# Antibody Fv variants against a VOC domain-containing protein

The antibody Fv covered a surface of a VOC domain-containing protein formed by the end of a helix, the loop following it and neighbouring strands. All structures and binding changes described here came from computational prediction, not measurement.

Target sequence: MFYKSRVMLYAEDVLKISQFFIEQLGAETVETIELPQGDHSIVLRLSKEFELAIFPKAFVQRFSPEVLGPPPSIIFFTKEFEALYEKIETAGEMIENNGLLTFNFSDPEGNYFVIGKAGNL

Starting Fv: VH: EVQLVQSGAEVKKPGASVKVSCKASGYIFTWLFMHWVRQAPGQGLEWIGYIKTRNGKATYRRKFQGRVTMTADTSTSTVYMELSSLRSEDTAVYYCARGNQKGGNSGFAYWGQGTLVTVSS VL: DVQVTQSPSSLSASVGDRVTITCRSSQSVSRYSPFSGLSWYLHKPGKAPQLLIYEISNRASGVPDRFSGSGSGTDFTLTISSLQPEDFATYYCQQEYSGRSTFGQGTKVEIK

Predicted structure:
């Protein structure tokens, strides 16, 4: 059926958000998309089948404002759970429900995401 | 058996500083924030702020910004709250409190025994 | 700053009465947001506060089922279905958002 998912994230500062995901979550740049008027979108890979495409809000407001809205809620499951907890500066409290450990974090623009511990399902 | 054990009562003069300790046990100290809450005689509970024990970064209620400093010592699992430029209205019982690990923003499930700080001329 | 207001400020009741305390927040609390929460506490002089209800309606561990929480948006209620002698205390609601917290001013429940 599906072999890859790409989630769109809209940002005031595409480079800053991209750098955050690269530096703190180990994302890899897989594409830079040229946009009109010198704007750029950056596509990051976070796992084999999952990508984030980060677009400038200003570009989207001009050309496709109907897609702007609350960002999607995403949980990233990982075996590198403890290492990410130490590395991500905005990591919140460690939460445990039904044997599943999670913590949230925020990007530099205040969007929140969740990390879940793999292998405790 | 989560336990939060606070330092003993203090008597101070106006203009002095006080430093209250809170020693934590029974959980992984760096996983959860530590909050401070006070209650003045005849008054309700008042939140002061919290510290992320993992990295020492604190957030204070605006009223206390500039007068309060929170620190954490991971080697002794102890949090400190220092309040400076004391006034008579700072007379209160000061509590450390820890959140509920079953969900972020899920209330304070564990409390220290309280530390009475009396500010008198 | 979030404002949290409780009503009433005090009440008198007898053992066995149904008691209702309300809490109003200037900021909406969503049951579906991981970043906000509404909790209720019991507090007696000389003791630390005790968490009763978290996330609007969940009873904390060891809390009797006569305590229940409800509400949505900005309006929340703590209900004690049949007041017991140990329930005469001051009750606080608390709103949290991203680690920050505000307590209501309290509701003192006294014996009639």
């Amino acid at each position: 059926m599906f072999y890859k998912s790409r989630v769109m994230l809209y940002a005031e500062d595409v480079l800053k958000i991209s750098q955050f995901f690269i530096e703190q979550l180990g994302a890899e740049t897989v594409e830079t998309i040229e946009l009109p008027q010198g704007d750029h979108s950056i596509v990051l890979r976070l796992s084999k089948e999952f990508e984030l495409a980060i677009f400038p809000k200003a570009f989207v407001q001009r050309f496709s404002p109907e897609v702007l809205g609350p960002p999607p809620s995403i949980i990233f499951f990982t075996k590198e759970f403890e290492a990410l907890y130490e590395k991500i500066e905005t990591a919140g409290e460690m939460i445990e429900n039904n044997g599943l450990l999670t913590f949230n974090f925020s990007d530099p623009e205040g969007n929140y995401f969740v990390i879940g511990k793999a292998g405790n399902l | 058996e989560v336990q939060l054990v606070q330092s003993g009562a203090e008597v101070k003069k106006p203009g002095a500083s006080v430093k209250v300790s809170c020693k934590a046990s029974g959980y992984i100290f760096t996983w959860l924030f530590m909050h401070w809450v006070r209650q003045a005689p005849g008054q309700g509970l008042e939140w002061i702020g919290y510290i992320k024990t993992r990295n020492g970064k604190a957030t204070y209620r605006r009223k206390f910004q500039g007068r309060v400093t929170m620190t954490a010592d991971t080697s002794t699992s102890t949090v400190y709250m220092e309040l400076s430029s004391l006034r008579s209205e700072d007379t209160a019982v000061y509590y450390c409190a820890r959140g509920n690990q079953k969900g972020g923003n899920s209330g304070f499930a564990y409390w220290g025994q309280g530390t009475l700080v009396t500010v008198s001329s | 700053d979030v404002q949290v207001t409780q009503s009433p400020s005090s009440l008198s009741a007898s053992v066995g009465d149904r008691v209702t305390i309300t809490c109003r927040s200037s900021q909406s609390v969503s049951r579906y947001s991981p970043f906000s929460g509404l909790s209720w506490y019991l507090h007696k002089p000389g003791k630390a506060p005790q968490l009763l209800i978290y996330e609007i309606s969940n009873r904390a561990s060891g809390v009797p089922d006569r305590f229940s929480g409800s509400g949505s948006g900005t309006d929340f209620t703590l209900t004690i279905s049949s007041l017991q002698p140990e329930d005469f205390a001051t009750y606080y609601c608390q709103q949290e958002y991203s680690g920050r917290s505000t307590f209501g001013q309290g509701t003192k429940v006294e014996i009639k």

Residues were numbered sequentially along each chain, without an antibody numbering scheme. Initially, heavy-chain Thr30 to Phe33 (CDR-H1) lay against target Tyr85, Gly92 to Met94 and Leu101. Heavy-chain Arg54 (CDR-H2) met the helix end, heavy-chain Gln101 (CDR-H3) paired with target Glu96, and light-chain Phe35 (CDR-L1) rested on target Asn104 and Tyr112. Each candidate was made from, and compared with, the best design so far, termed the parent sequence.

1. Of the parent sequence and the candidate carrying heavy-chain p.Thr30Ala and p.Lys52Asp, the better predicted binder was the parent, by far. Thr30 had made a backbone hydrogen bond to target Tyr85, and Lys52 (CDR-H2) had grazed target Glu89 to Ala91. The candidate could not be placed reliably. Repulsion between aspartate and Glu89 was plausible, but neither mutation was isolated.

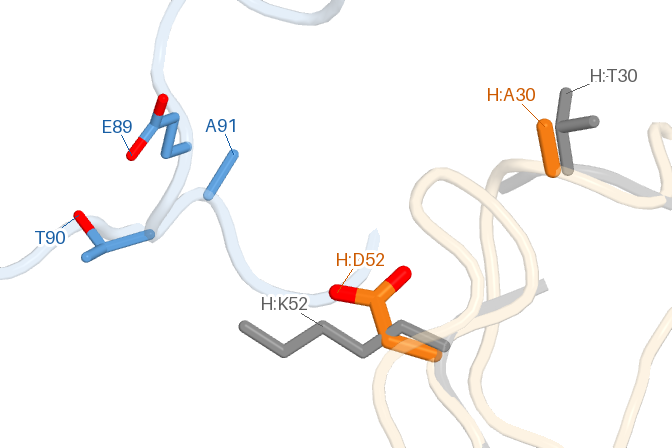
Heavy-chain p.Thr30Ala and p.Lys52Asp overlaid on the parent pose, with old side chains gray, new ones orange and target Glu89, Thr90 and Ala91 blue. These views use one predicted model apiece and draw its polar contacts as dashes; the description keeps to bonds found in a majority of the models.

2. In short, heavy-chain p.Asn100Asp gave better predicted binding, and it was carried forward. This CDR-H3 position went from no consistent contact to brushing target Ile95, while heavy-chain Trp31 lost its backbone hydrogen bond to target Tyr85. These changes did not explain the gain.

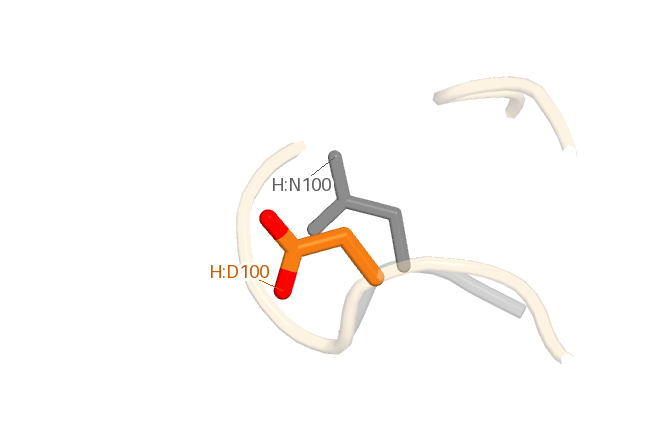
Heavy-chain p.Asn100Asp, with no target residue near enough to draw.

3. Introduced into the parent sequence, heavy-chain p.Gln101Gly produced a large loss in predicted binding. Gln101 had been hydrogen-bonded to target Glu96, backbone to backbone, and the candidate had no dependable binding mode. Glycine can form the same bond, so its flexibility may instead have unsettled CDR-H3.

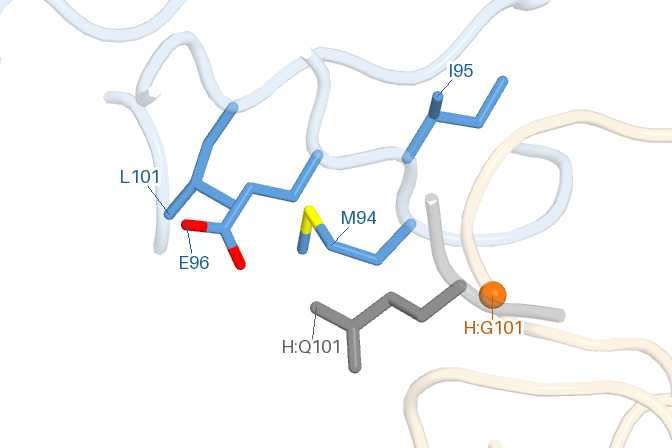
Heavy-chain p.Gln101Gly with target Met94, Ile95, Glu96 and Leu101.

4. With heavy-chain p.Asp100Leu, modelled engagement with the target faded. The marginal contact with target Ile95 disappeared, as did the packing of light-chain Phe35 against target Asn104. Aspartate had thus outperformed both asparagine and leucine, perhaps through an indirect effect of its charge on loop shape.

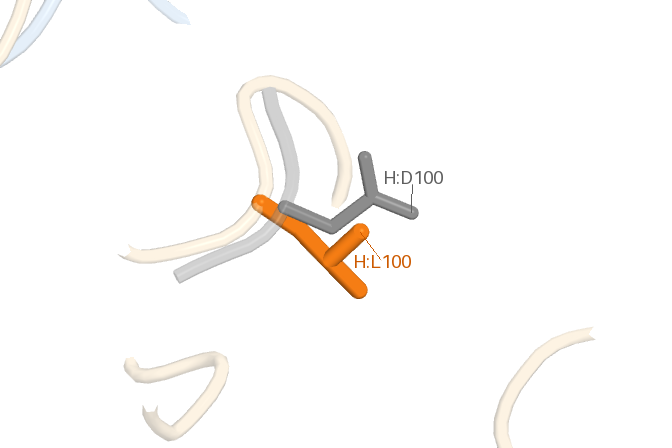
Heavy-chain p.Asp100Leu, with no target residue within drawing range.

5. As far as predicted binding went, heavy-chain p.Lys102Arg was detrimental. The CDR-H3 lysine had skimmed target Glu96, and arginine skimmed both Glu96 and Asn97. With charge conserved, these faint contacts offered no clear reason for the decline.

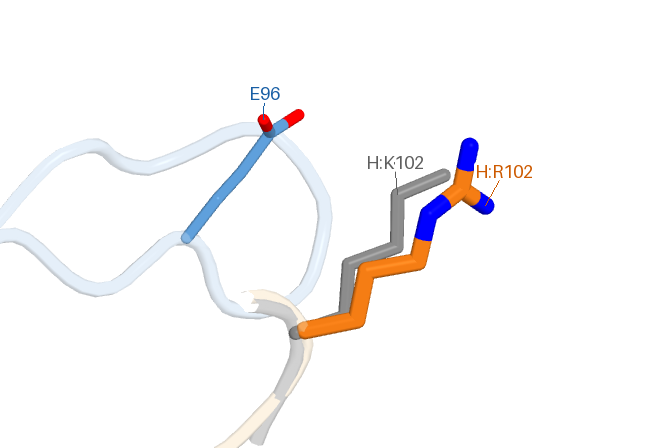
Heavy-chain p.Lys102Arg beside target Glu96.

6. Light-chain p.Ser98Asp with p.Gly99Glu gave a better predicted binder, which became the parent sequence. A glancing CDR-L3 contact with target Tyr112 passed from position 98 to 99, and heavy-chain Lys52 lost a hydrogen bond to the backbone of target Ala91. The contacts did not account for the benefit of the acidic pair.

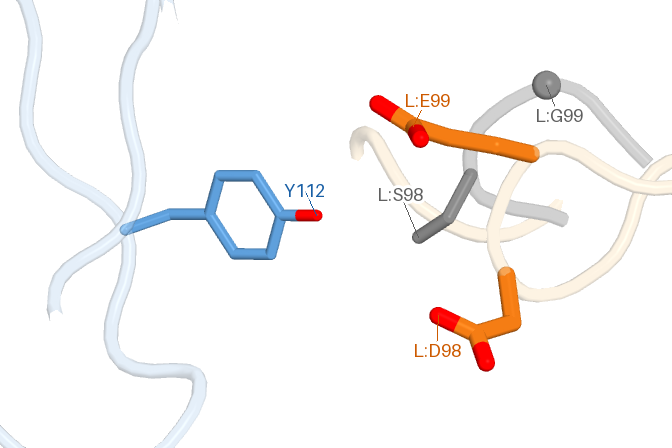
Light-chain p.Ser98Asp and p.Gly99Glu near target Tyr112, with the earlier binder overlaid on the candidate's pose.

7. Of the parent sequence and the candidate carrying heavy-chain p.Arg54Lys and light-chain p.Pro34Tyr, neither was clearly the better predicted binder, so the parent was retained. Lysine kept arginine's packing against target Tyr85 and its hydrogen bonds to the Tyr85 and Ile88 backbone, but lost that to Glu89. Light-chain position 34 exchanged a faint contact with target Asn104 for packing against Val114. The two effects may have been small or may have cancelled.

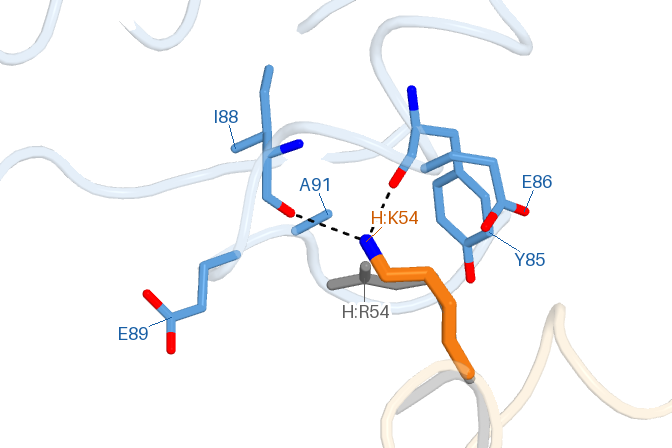
Heavy-chain p.Arg54Lys with target Tyr85, Glu86, Ile88, Glu89 and Ala91.

8. Heavy-chain p.Arg54Trp with p.Lys102Arg meant, in brief, far worse predicted binding. No reliable complex emerged. Although p.Lys102Arg had been unfavorable alone, the steeper fall implicated tryptophan, whose rigid ring probably could not reproduce arginine's several hydrogen bonds to carbonyls at the target's helix end.

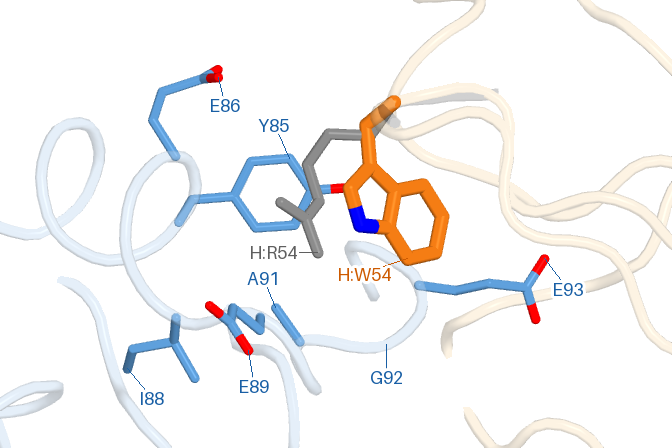
Heavy-chain p.Arg54Trp overlaid on the parent pose, near target Tyr85, Ile88 and Glu89.

9. Introduced together, heavy-chain p.Trp31Phe and p.Phe33Tyr produced a loss in predicted binding. Phe31 kept the contacts with target Met94 and added packing and a backbone hydrogen bond with Tyr85, but no longer reached Leu101. Tyr33 preserved the contacts with target Gly92 and Glu93, and heavy-chain Gln101 gained a hydrogen bond to the Met94 backbone. Losing tryptophan's hydrophobic reach may have outweighed these additions, although the tyrosine hydroxyl could also have contributed.

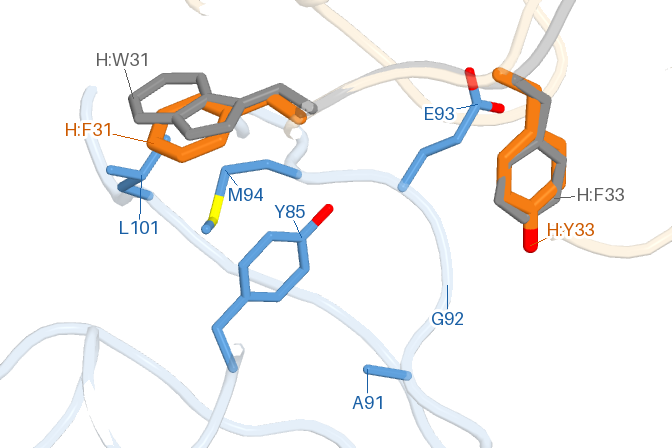
Heavy-chain p.Trp31Phe and p.Phe33Tyr with target Tyr85, Gly92, Glu93, Met94 and Leu101.

10. The heavy-chain p.Phe33Arg candidate's modelled engagement faded sharply. Phe33 had lain against target Gly92 and Glu93, with a backbone hydrogen bond to the latter, whereas arginine left the Fv's placement uncertain. Despite the nearby glutamate, a flexible, charged side chain apparently suited this loop less than a flat ring.

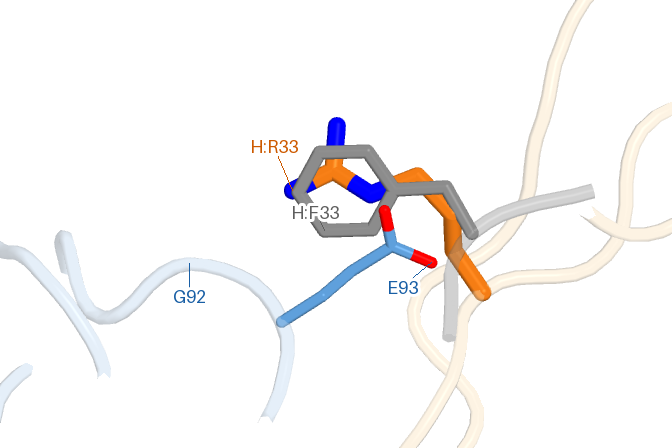
Heavy-chain p.Phe33Arg with target Gly92 and Glu93.

11. For predicted binding, heavy-chain p.Phe33Tyr with p.Arg54Tyr was strongly detrimental. The parent's contacts with the target helix and loop gave way to no well-defined arrangement. Because Tyr33 had kept its contacts in candidate 9, loss of the Arg54 hydrogen bonds was the likelier cause.

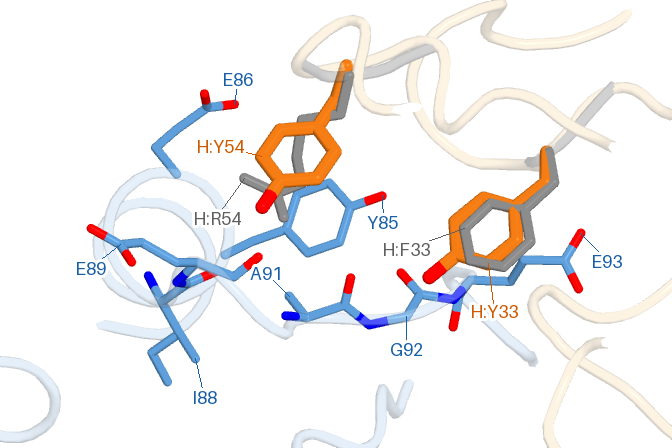
Heavy-chain p.Phe33Tyr and p.Arg54Tyr overlaid on the parent pose, near target Tyr85, Glu89, Gly92 and Glu93.

12. Heavy-chain p.Arg54Ala with light-chain p.Glu99Asn gave a far worse predicted binder. Its position on the target was unresolved. Glu99 had only grazed target Tyr112, so suspicion fell mainly on alanine, whose side chain cannot donate hydrogen bonds to the target backbone.

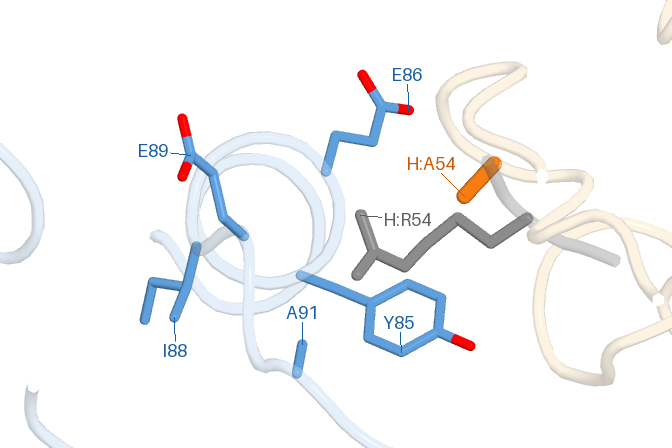
Heavy-chain p.Arg54Ala with target Tyr85, Glu86, Ile88, Glu89 and Ala91.

13. Between the parent sequence and the candidate carrying heavy-chain p.Phe33His and p.Arg54Trp, the parent was by far the better predicted binder. No trustworthy pose was obtained. A smaller, more polar ring may have weakened packing against target Gly92 and Glu93, while tryptophan probably forfeited bonds at the helix end, but the effects were inseparable.

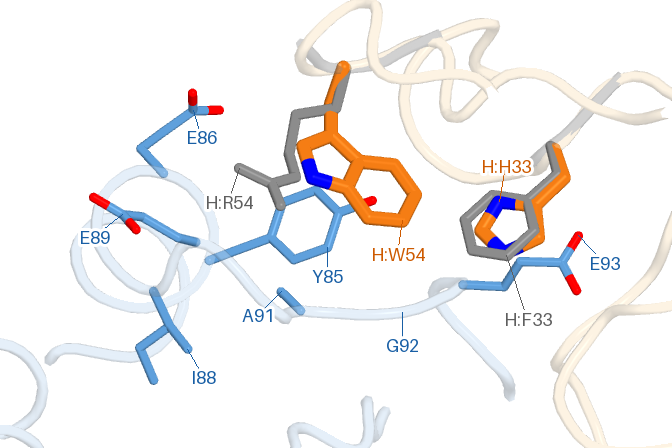
Heavy-chain p.Phe33His and p.Arg54Trp overlaid on the parent pose, near target Tyr85, Glu89, Gly92 and Glu93.

14. Heavy-chain p.Gly104Arg with light-chain p.Phe35Leu amounted to better predicted binding, and both were carried forward. Where the CDR-H3 glycine had merely brushed target Ile95, arginine packed against Ile95 and Asn104. Leu35 retained the packing against target Tyr112, to which light-chain Asp98 gained a hydrogen bond. Fuller coverage of the strands plausibly outweighed a new like-charge approach between light-chain Glu99 and target Glu93, although neither mutation was tested alone.

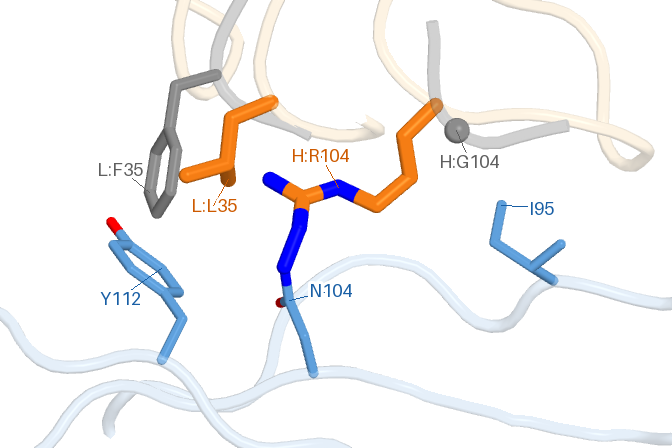
Heavy-chain p.Gly104Arg and light-chain p.Phe35Leu with target Ile95, Asn104 and Tyr112.

15. Introduced into this parent sequence, heavy-chain p.Phe33Gly and p.Arg54Lys lowered predicted binding. Glycine kept the backbone hydrogen bond to target Glu93 but lost the ring's packing. Lysine packed against target Tyr85, Glu86 and Ala91 and bonded to the Tyr85 and Ile88 backbone, but lost the bonds to Glu86 and Glu89. Heavy-chain Tyr50 and Asn55 gained hydrogen bonds to target Glu93 and Glu89, respectively, and the like-charge approach disappeared, apparently without compensating.

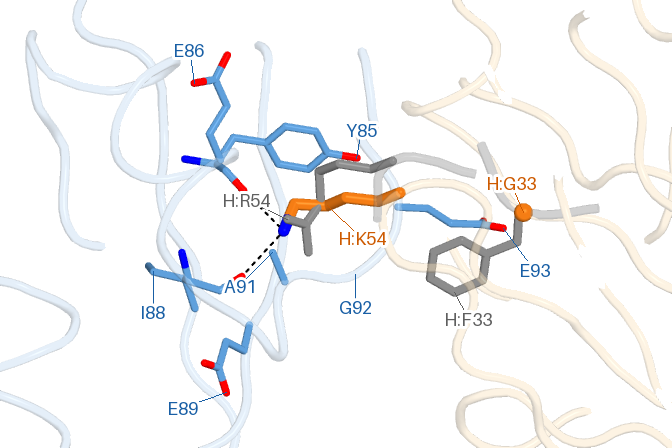
Heavy-chain p.Phe33Gly and p.Arg54Lys with target Tyr85, Glu86, Glu89, Gly92 and Glu93.

Candidate 14 was the best overall, with far better predicted binding than the start and an interface modelled with moderate confidence. It carried heavy-chain p.Asn100Asp and p.Gly104Arg and light-chain p.Phe35Leu, p.Ser98Asp and p.Gly99Glu.

Final Fv: VH: EVQLVQSGAEVKKPGASVKVSCKASGYIFTWLFMHWVRQAPGQGLEWIGYIKTRNGKATYRRKFQGRVTMTADTSTSTVYMELSSLRSEDTAVYYCARGDQKGRNSGFAYWGQGTLVTVSS VL: DVQVTQSPSSLSASVGDRVTITCRSSQSVSRYSPLSGLSWYLHKPGKAPQLLIYEISNRASGVPDRFSGSGSGTDFTLTISSLQPEDFATYYCQQEYDERSTFGQGTKVEIK

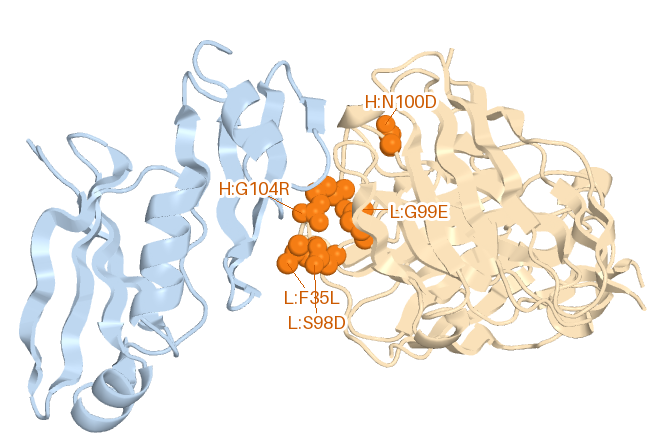
The final complex, with the target pale blue, the binder pale orange and side chains differing from the start as orange spheres.

The predictions favored a binder that engaged the target's exposed backbone. At the helix end, this meant a long, cationic hydrogen-bond donor at heavy-chain position 54, where arginine made more bonds than lysine, with heavy-chain Lys52 and Lys57 also contacting target Glu89. Along the loop and adjoining strand, they favored aromatic heavy-chain Trp31 and Phe33 and backbone pairing through heavy-chain Gln101, flanked, for less evident reasons, by Asp100 and Lys102. Over the strands, they favored the long heavy-chain Arg104 together with hydrophobic light-chain Leu35, and the acidic light-chain pair Asp98 and Glu99. In the heavy chain, they disfavored arginine at 33 or 102, leucine at 100, glycine at 101, and combinations that removed the ring at 33, replaced Thr30 and Lys52 with alanine and aspartate, or put alanine or an aromatic residue at 54.